Researcher: The target is a GNAT family N-acetyltransferase from Actinomycetes.

Target sequence: MRQRVRLVHPAGTPCPDEQHGSPRWIVEDGRILGGIALRHKFDDDIGQIGYGVRPSARRRGLAGWALGEMLKEAREALDLDRVLIPCLADNAASARTIERNGGFLECIRDTEYGPVRRYWITLDR

Starting minibinder: MSDEEEDYDALSKLDLLFDKLEFVAKNKKKLREIIKEIEKIAKKHPESPVVQAKGKVYKDIFEEYLK

Predicted structure:
Amino acid sequence: MRQRVRLVHPAGTPCPDEQHGSPRWIVEDGRILGGIALRHKFDDDIGQIGYGVRPSARRRGLAGWALGEMLKEAREALDLDRVLIPCLADNAASARTIERNGGFLECIRDTEYGPVRRYWITLDR
Amino acid sequence: MSDEEEDYDALSKLDLLFDKLEFVAKNKKKLREIIKEIEKIAKKHPESPVVQAKGKVYKDIFEEYLK
């Protein structure tokens, strides 16, 4: 079933400057279930990878799968040793997803969105 | 060309709003603010099918978080 799910360039998204990065839709059978973005510019509060999945499409491993695919792209596109991926401190599902992808917890920081766990993932080549 | 540049700006703004999804997922006030911003962008581009379609998709997704 996950083989029918794809990351797709959003319709009408031009190639933005390096600050905006590489957004993708998570698509199944022509339906957009969520998105994931790789940000080329470092943002200390929201990090370099962010994602979201519709509540109705959760608990299918889509976030973890999408994160894995985006990490492959980050290794190729950014030439970085690691990426910053934060999640809300009270989002246990997202924390597990990041940790299962090799996330190392640096700290919890207050942001405009509330407390955020800051994870680093090493880009192993 | 001018229409493409206006659509580009609107589509880029929609993508930036969508990028905030996981950070606002449990904040109903911020969810409603983002939905209103999506509606505002769509109102400025009533003749653009791509702005209308992307805006509707993103609005529907944010509205699922309010349920």

Modeller: All structures and outcomes here come from computation, not from experiment.

Researcher: Consider F18N/D19K in the binder's first helix. Is it predicted to raise, lower or preserve binding?

Modeller: Lower it, so the starting design remains the incumbent. F18 lies against target G34 and G35, whereas the smaller, polar asparagine only grazes G35. K19 hydrogen-bonds to the backbone of target I46 and G47, but gives up the aspartate's salt bridge to target R39 and puts a positive charge beside it. Either change could be responsible.

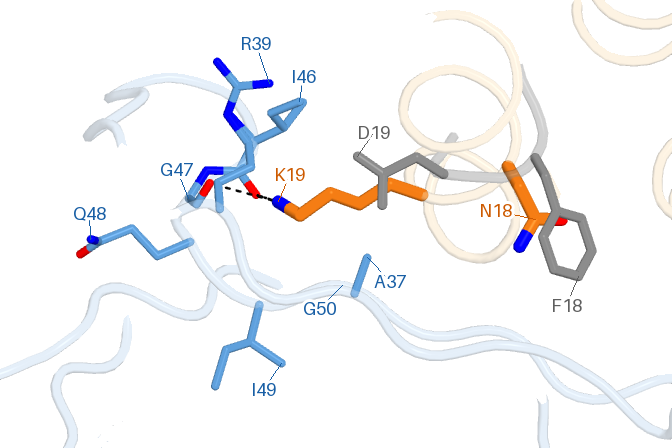
F18N/D19K near target R39, I46 and G47, with old side chains gray, new ones orange and target residues blue. These views use one predicted model apiece and draw its polar contacts as dashes; some don't hold up in repeat predictions, and the text doesn't count them.

Researcher: Is the V57F variant predicted to be the better binder?

Modeller: No, it is predicted worse. In the binder's third helix, V57 rests against target I32. Phenylalanine keeps that contact and reaches target W25 too, so the contacts don't explain the decline. The ring may be too bulky here.

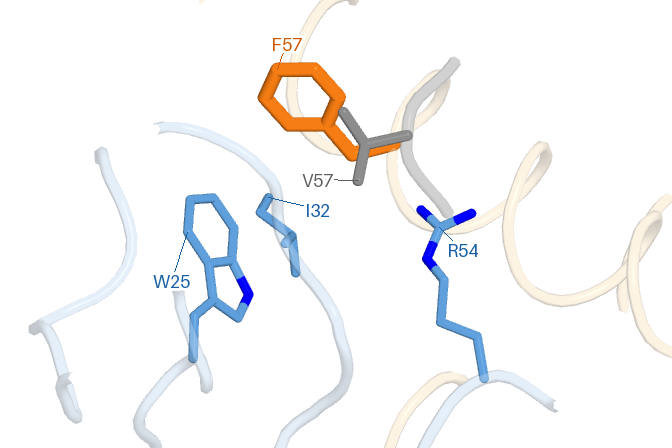
V57F with target W25, I32 and R54.

Researcher: Predict the direction in which D15F/E64R shifts affinity.

Modeller: Sharply downward in the prediction, with no reliable placement of the binder. In the incumbent, D15 hydrogen-bonds to target T13, while E64 forms a salt bridge with target R54 and hydrogen-bonds to S56. Phenylalanine cannot supply the former bond, and arginine would face a like charge, but their effects can't be separated.

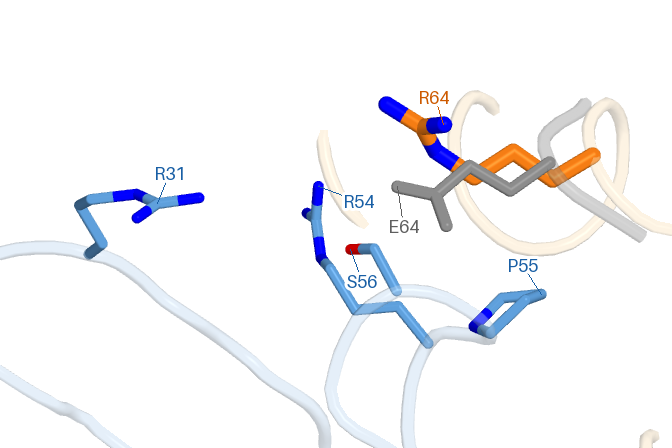
E64R with target R54, P55 and S56.

Researcher: Consider K20L. What happens to predicted binding?

Modeller: It is preserved, and the incumbent stays. Binder K20, in the first helix, only brushes target Y113. Leucine settles against both Y113 and I46, a reasonable hydrophobic match that brings no clear benefit.

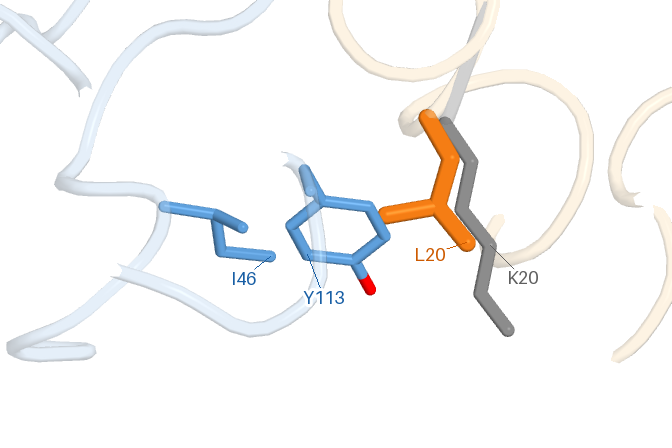
K20L with target I46 and Y113.

Researcher: Is L21Y/E64Y predicted to bind better?

Modeller: No, far worse, and its position on the target becomes uncertain. Binder L21 sits against target G52, where a tyrosine may not fit. Tyrosine at 64 also removes the charge that pairs with target R54. Both poorly placed designs replace E64, which is suggestive, though each carries another change.

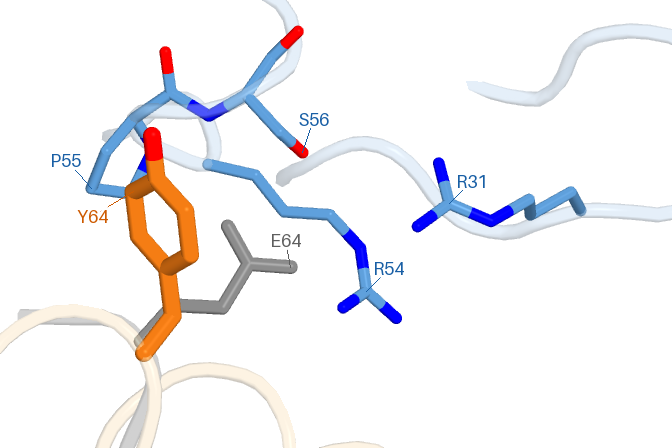
E64Y laid onto the earlier design's pose, with target R54, P55 and S56.

Researcher: Which way does K20D shift affinity?

Modeller: Neither way; predicted affinity is about unchanged. Aspartate trades the lysine's faint contact with target Y113 for a salt bridge to target R39. With positive, hydrophobic and negative side chains all faring alike, position 20 seems to contribute little, and we keep lysine.

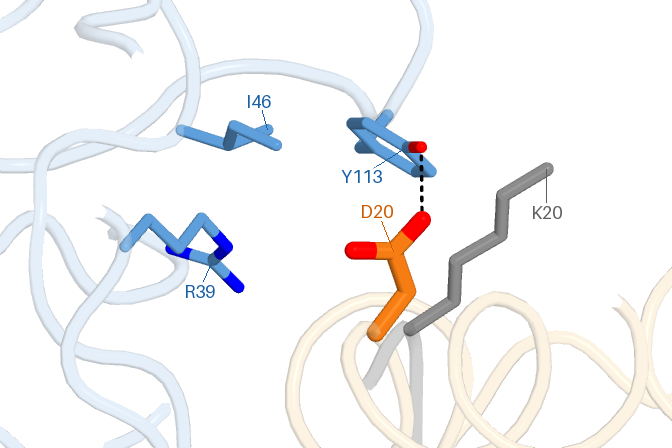
K20D with target R39, I46 and Y113.

Researcher: Consider Y58F in the third helix. Does predicted binding rise, fall or hold?

Modeller: It holds, leaving the incumbent in place. Binder Y58 both leans on target W25 and hydrogen-bonds to it. Phenylalanine keeps only the ring contact, and binder K54 loses its bond to target T13. The hydroxyl therefore looks dispensable.

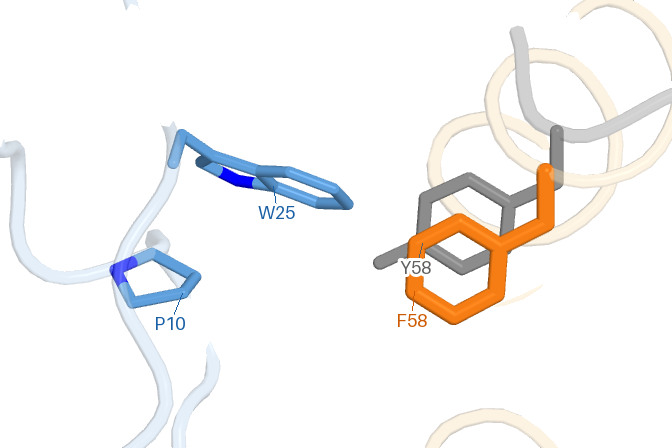
Y58F with target P10 and W25.

Researcher: Is the K26R variant predicted to be the better binder?

Modeller: No, it is predicted comparable and isn't adopted. K26, in a binder loop, hardly reaches target D90, while arginine forms a salt bridge with it. Water may compete well enough for these charges that pairing them gains little.

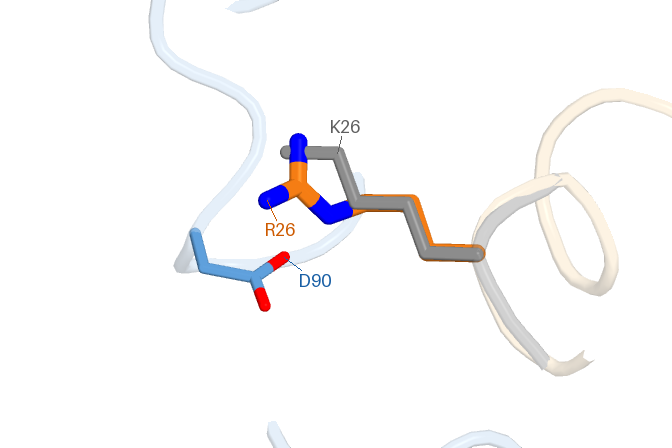
K26R with target D90.

Researcher: Predict how K20E/F23A shifts affinity.

Modeller: Steeply downward in the prediction, with no dependable bound arrangement. Binder F23 nestles among target I46, P86, C87, L88, Y113 and V116, and alanine would leave that largely hydrophobic pocket unfilled. Since position 20 tolerates the similar aspartate, losing the ring is the likelier cause, although F23A isn't tested alone.

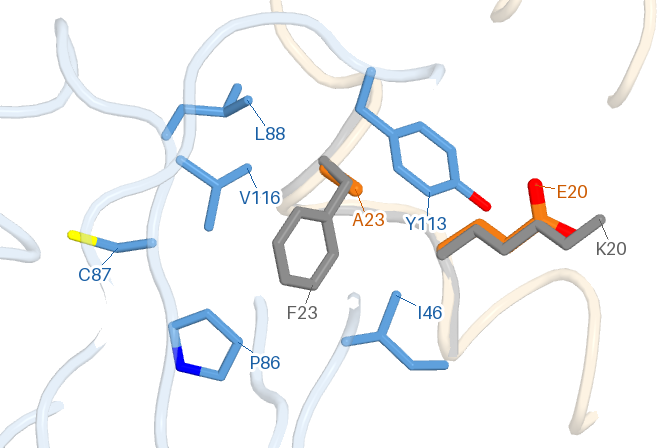
K20E/F23A laid onto the earlier design's pose, with target I46, P86, C87, L88, Y113 and V116.

Researcher: Consider Y8Q. Is it expected to raise, lower or preserve binding?

Modeller: Raise it, and this design becomes the incumbent. Early in the binder's first helix, Y8 lies against target P14. Glutamine retains that contact and adds a hydrogen bond to the backbone of target G12. Its flexible amide probably suits the backbone groups of this loop better than a rigid ring.

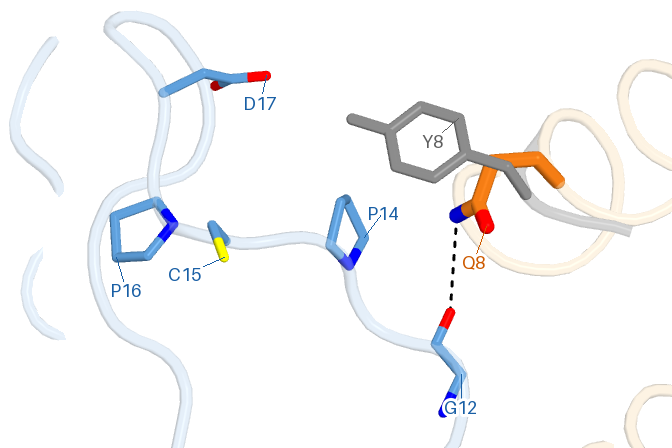
Y8Q with target G12 and P14.

Researcher: With Q8 in place, is D15V predicted to bind better?

Modeller: No, predicted worse. Valine gives up the aspartate's hydrogen bond to target T13 and touches target H20 instead. Binder L11 loses contact with target G12, and binder F18 shifts from target G34 toward G52. The cost may lie in this resettling of the first helix, where valine is also a poor helix former.

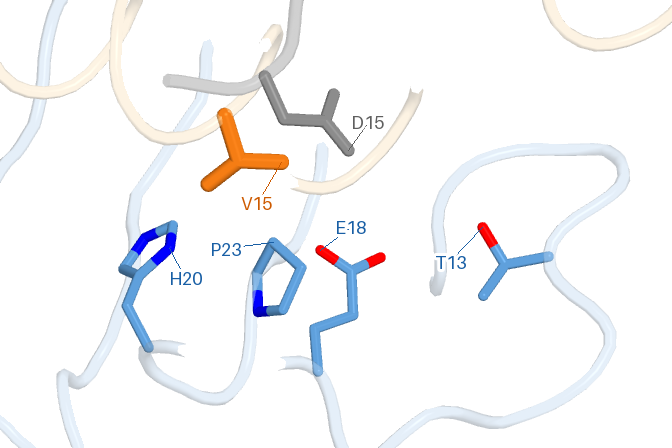
D15V with target T13, H20 and P23.

Researcher: In which direction does L11F/E64Q move affinity?

Modeller: Downward, by a large predicted margin. Binder F11 touches target G12 as leucine does, but binder Q8 loses its backbone bond there. Q64 still lies along target R54 and P55, without the salt bridge to R54 or the hydrogen bonds to S56. Glutamine is nearly glutamate's size, which points toward the charge mattering, though F11 may share the blame.

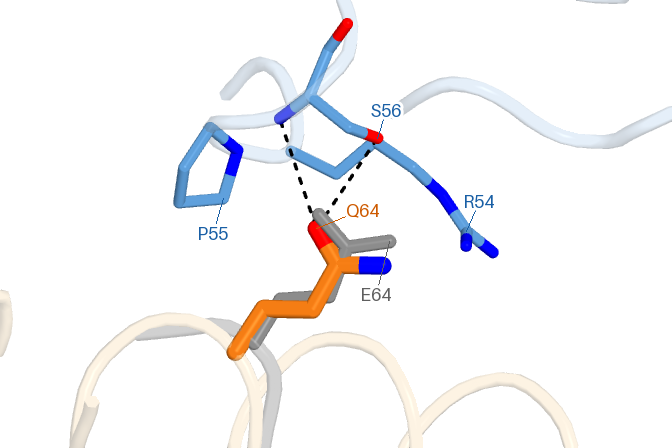
E64Q with target R54, P55 and S56.

Researcher: Consider I61Q/Y65N in the third helix. What is predicted for binding?

Modeller: It falls greatly, so the Y8Q design stays. Q61 remains against target R54 but is more polar than isoleucine. Binder Y65 lies across target P55 and R58, hydrogen-bonding to R58 and the backbone of V53. The shorter asparagine keeps the P55 contact and the R58 bond but no longer reaches V53. Together the changes plausibly strip away too much nonpolar cover.

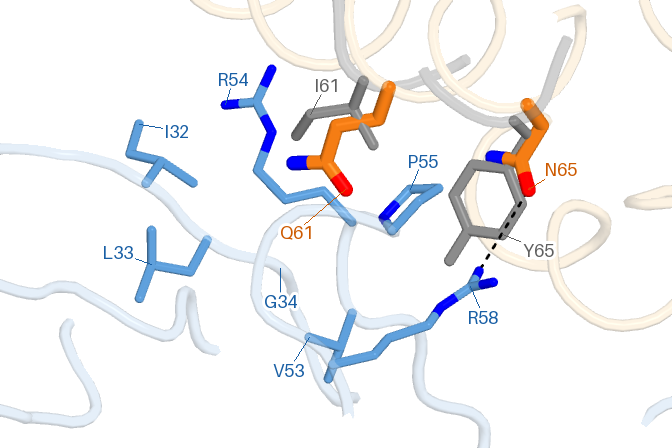
I61Q/Y65N with target V53, R54, P55 and R58.

Researcher: Is the binder's K54R variant predicted to be better?

Modeller: Yes, predicted better, and it becomes the incumbent. This third-helix lysine touches target W25 and hydrogen-bonds to target T13 and the backbone of A11. Arginine keeps W25 and A11, drops T13 and adds target P10, while binder V57 gains contact with W25. The broad, flat guanidinium group may fit these rings better. Binder D15 also exchanges its T13 bond for contact with target P23, so that bond seems inessential.

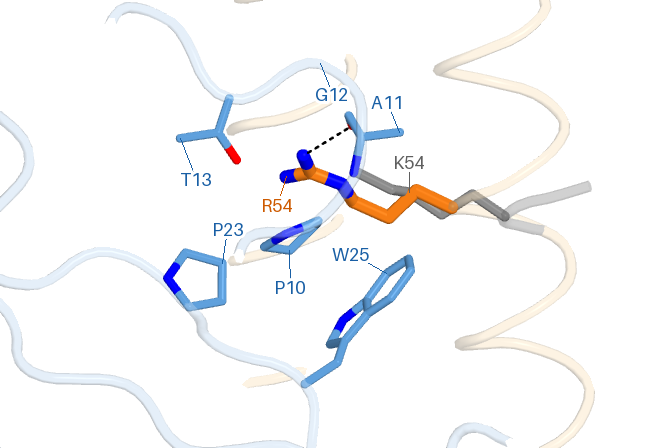
Binder K54R with target P10, A11, T13 and W25.

Researcher: Predict the direction in which A53E/D60S shifts affinity.

Modeller: Upward; predicted affinity rises, and both third-helix changes are carried forward. Binder A53 has no consistent contact, but glutamate reaches target W25, presumably with the nonpolar part of its side chain. Binder D60 only skims target R54, whereas serine hydrogen-bonds to it. Neither change can take the credit alone.

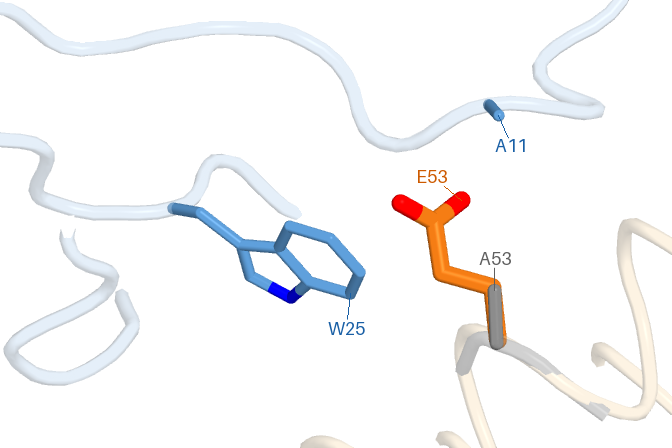
A53E with target A11 and W25.

Researcher: Consider E22N. Is binding predicted to rise, fall or stay level?

Modeller: Stay level, so glutamate is kept. In the incumbent, this first-helix residue touches target G52, forms a salt bridge with R58 and hydrogen-bonds to N91. Asparagine replaces these with a bond to the backbone of target Y51, suggesting that different polar arrangements serve about equally here.

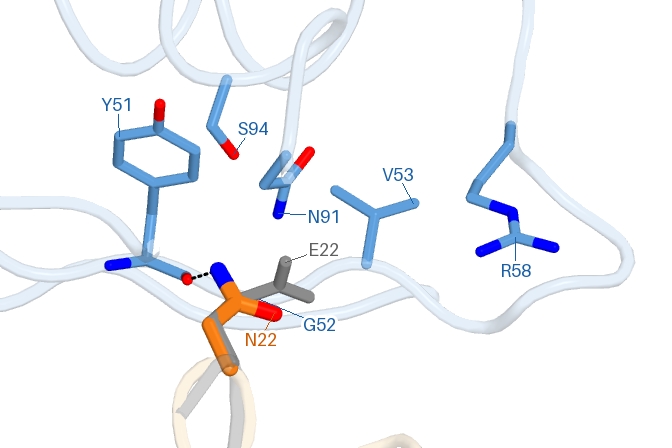
E22N with target Y51, G52, R58 and N91.

Researcher: Which design is best overall?

Modeller: The one carrying Y8Q/A53E/K54R/D60S. It is predicted to bind far better than the start, with a confidently modelled interface.

Final sequence: MSDEEEDQDALSKLDLLFDKLEFVAKNKKKLREIIKEIEKIAKKHPESPVVQERGKVYKSIFEEYLK

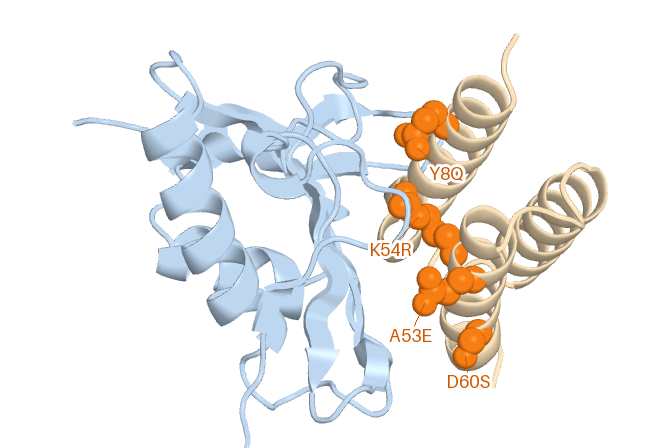
The final complex, with the target pale blue, the binder pale orange and side chains that differ from the start as orange spheres.

Researcher: What does this target want from a binder?

Modeller: The predictions favor a large hydrophobic side chain at binder position 23, filling the pocket around target L88 and Y113. They favor glutamate at 64 facing target R54 and S56, flanked by I61 and Y65. F18 against target G35 and D19 paired with target R39 also look worth keeping. All these inferences rest on paired changes.

Single changes support glutamine at binder 8 and arginine at binder 54, both bonding to the backbone of the target's P10–P14 loop. Binder E53 beside target W25 and S60 beside target R54 are favored as a pair. Binder positions 20, 22 and 26 tolerate the alternatives tried, and 58 accepts either tyrosine or phenylalanine.

The predictions argue against phenylalanine at binder 57 and valine at 15, and caution against shrinking 23 or 65 or removing the negative charge at 19 or 64. An added contact, even a salt bridge, does not by itself mean better predicted binding.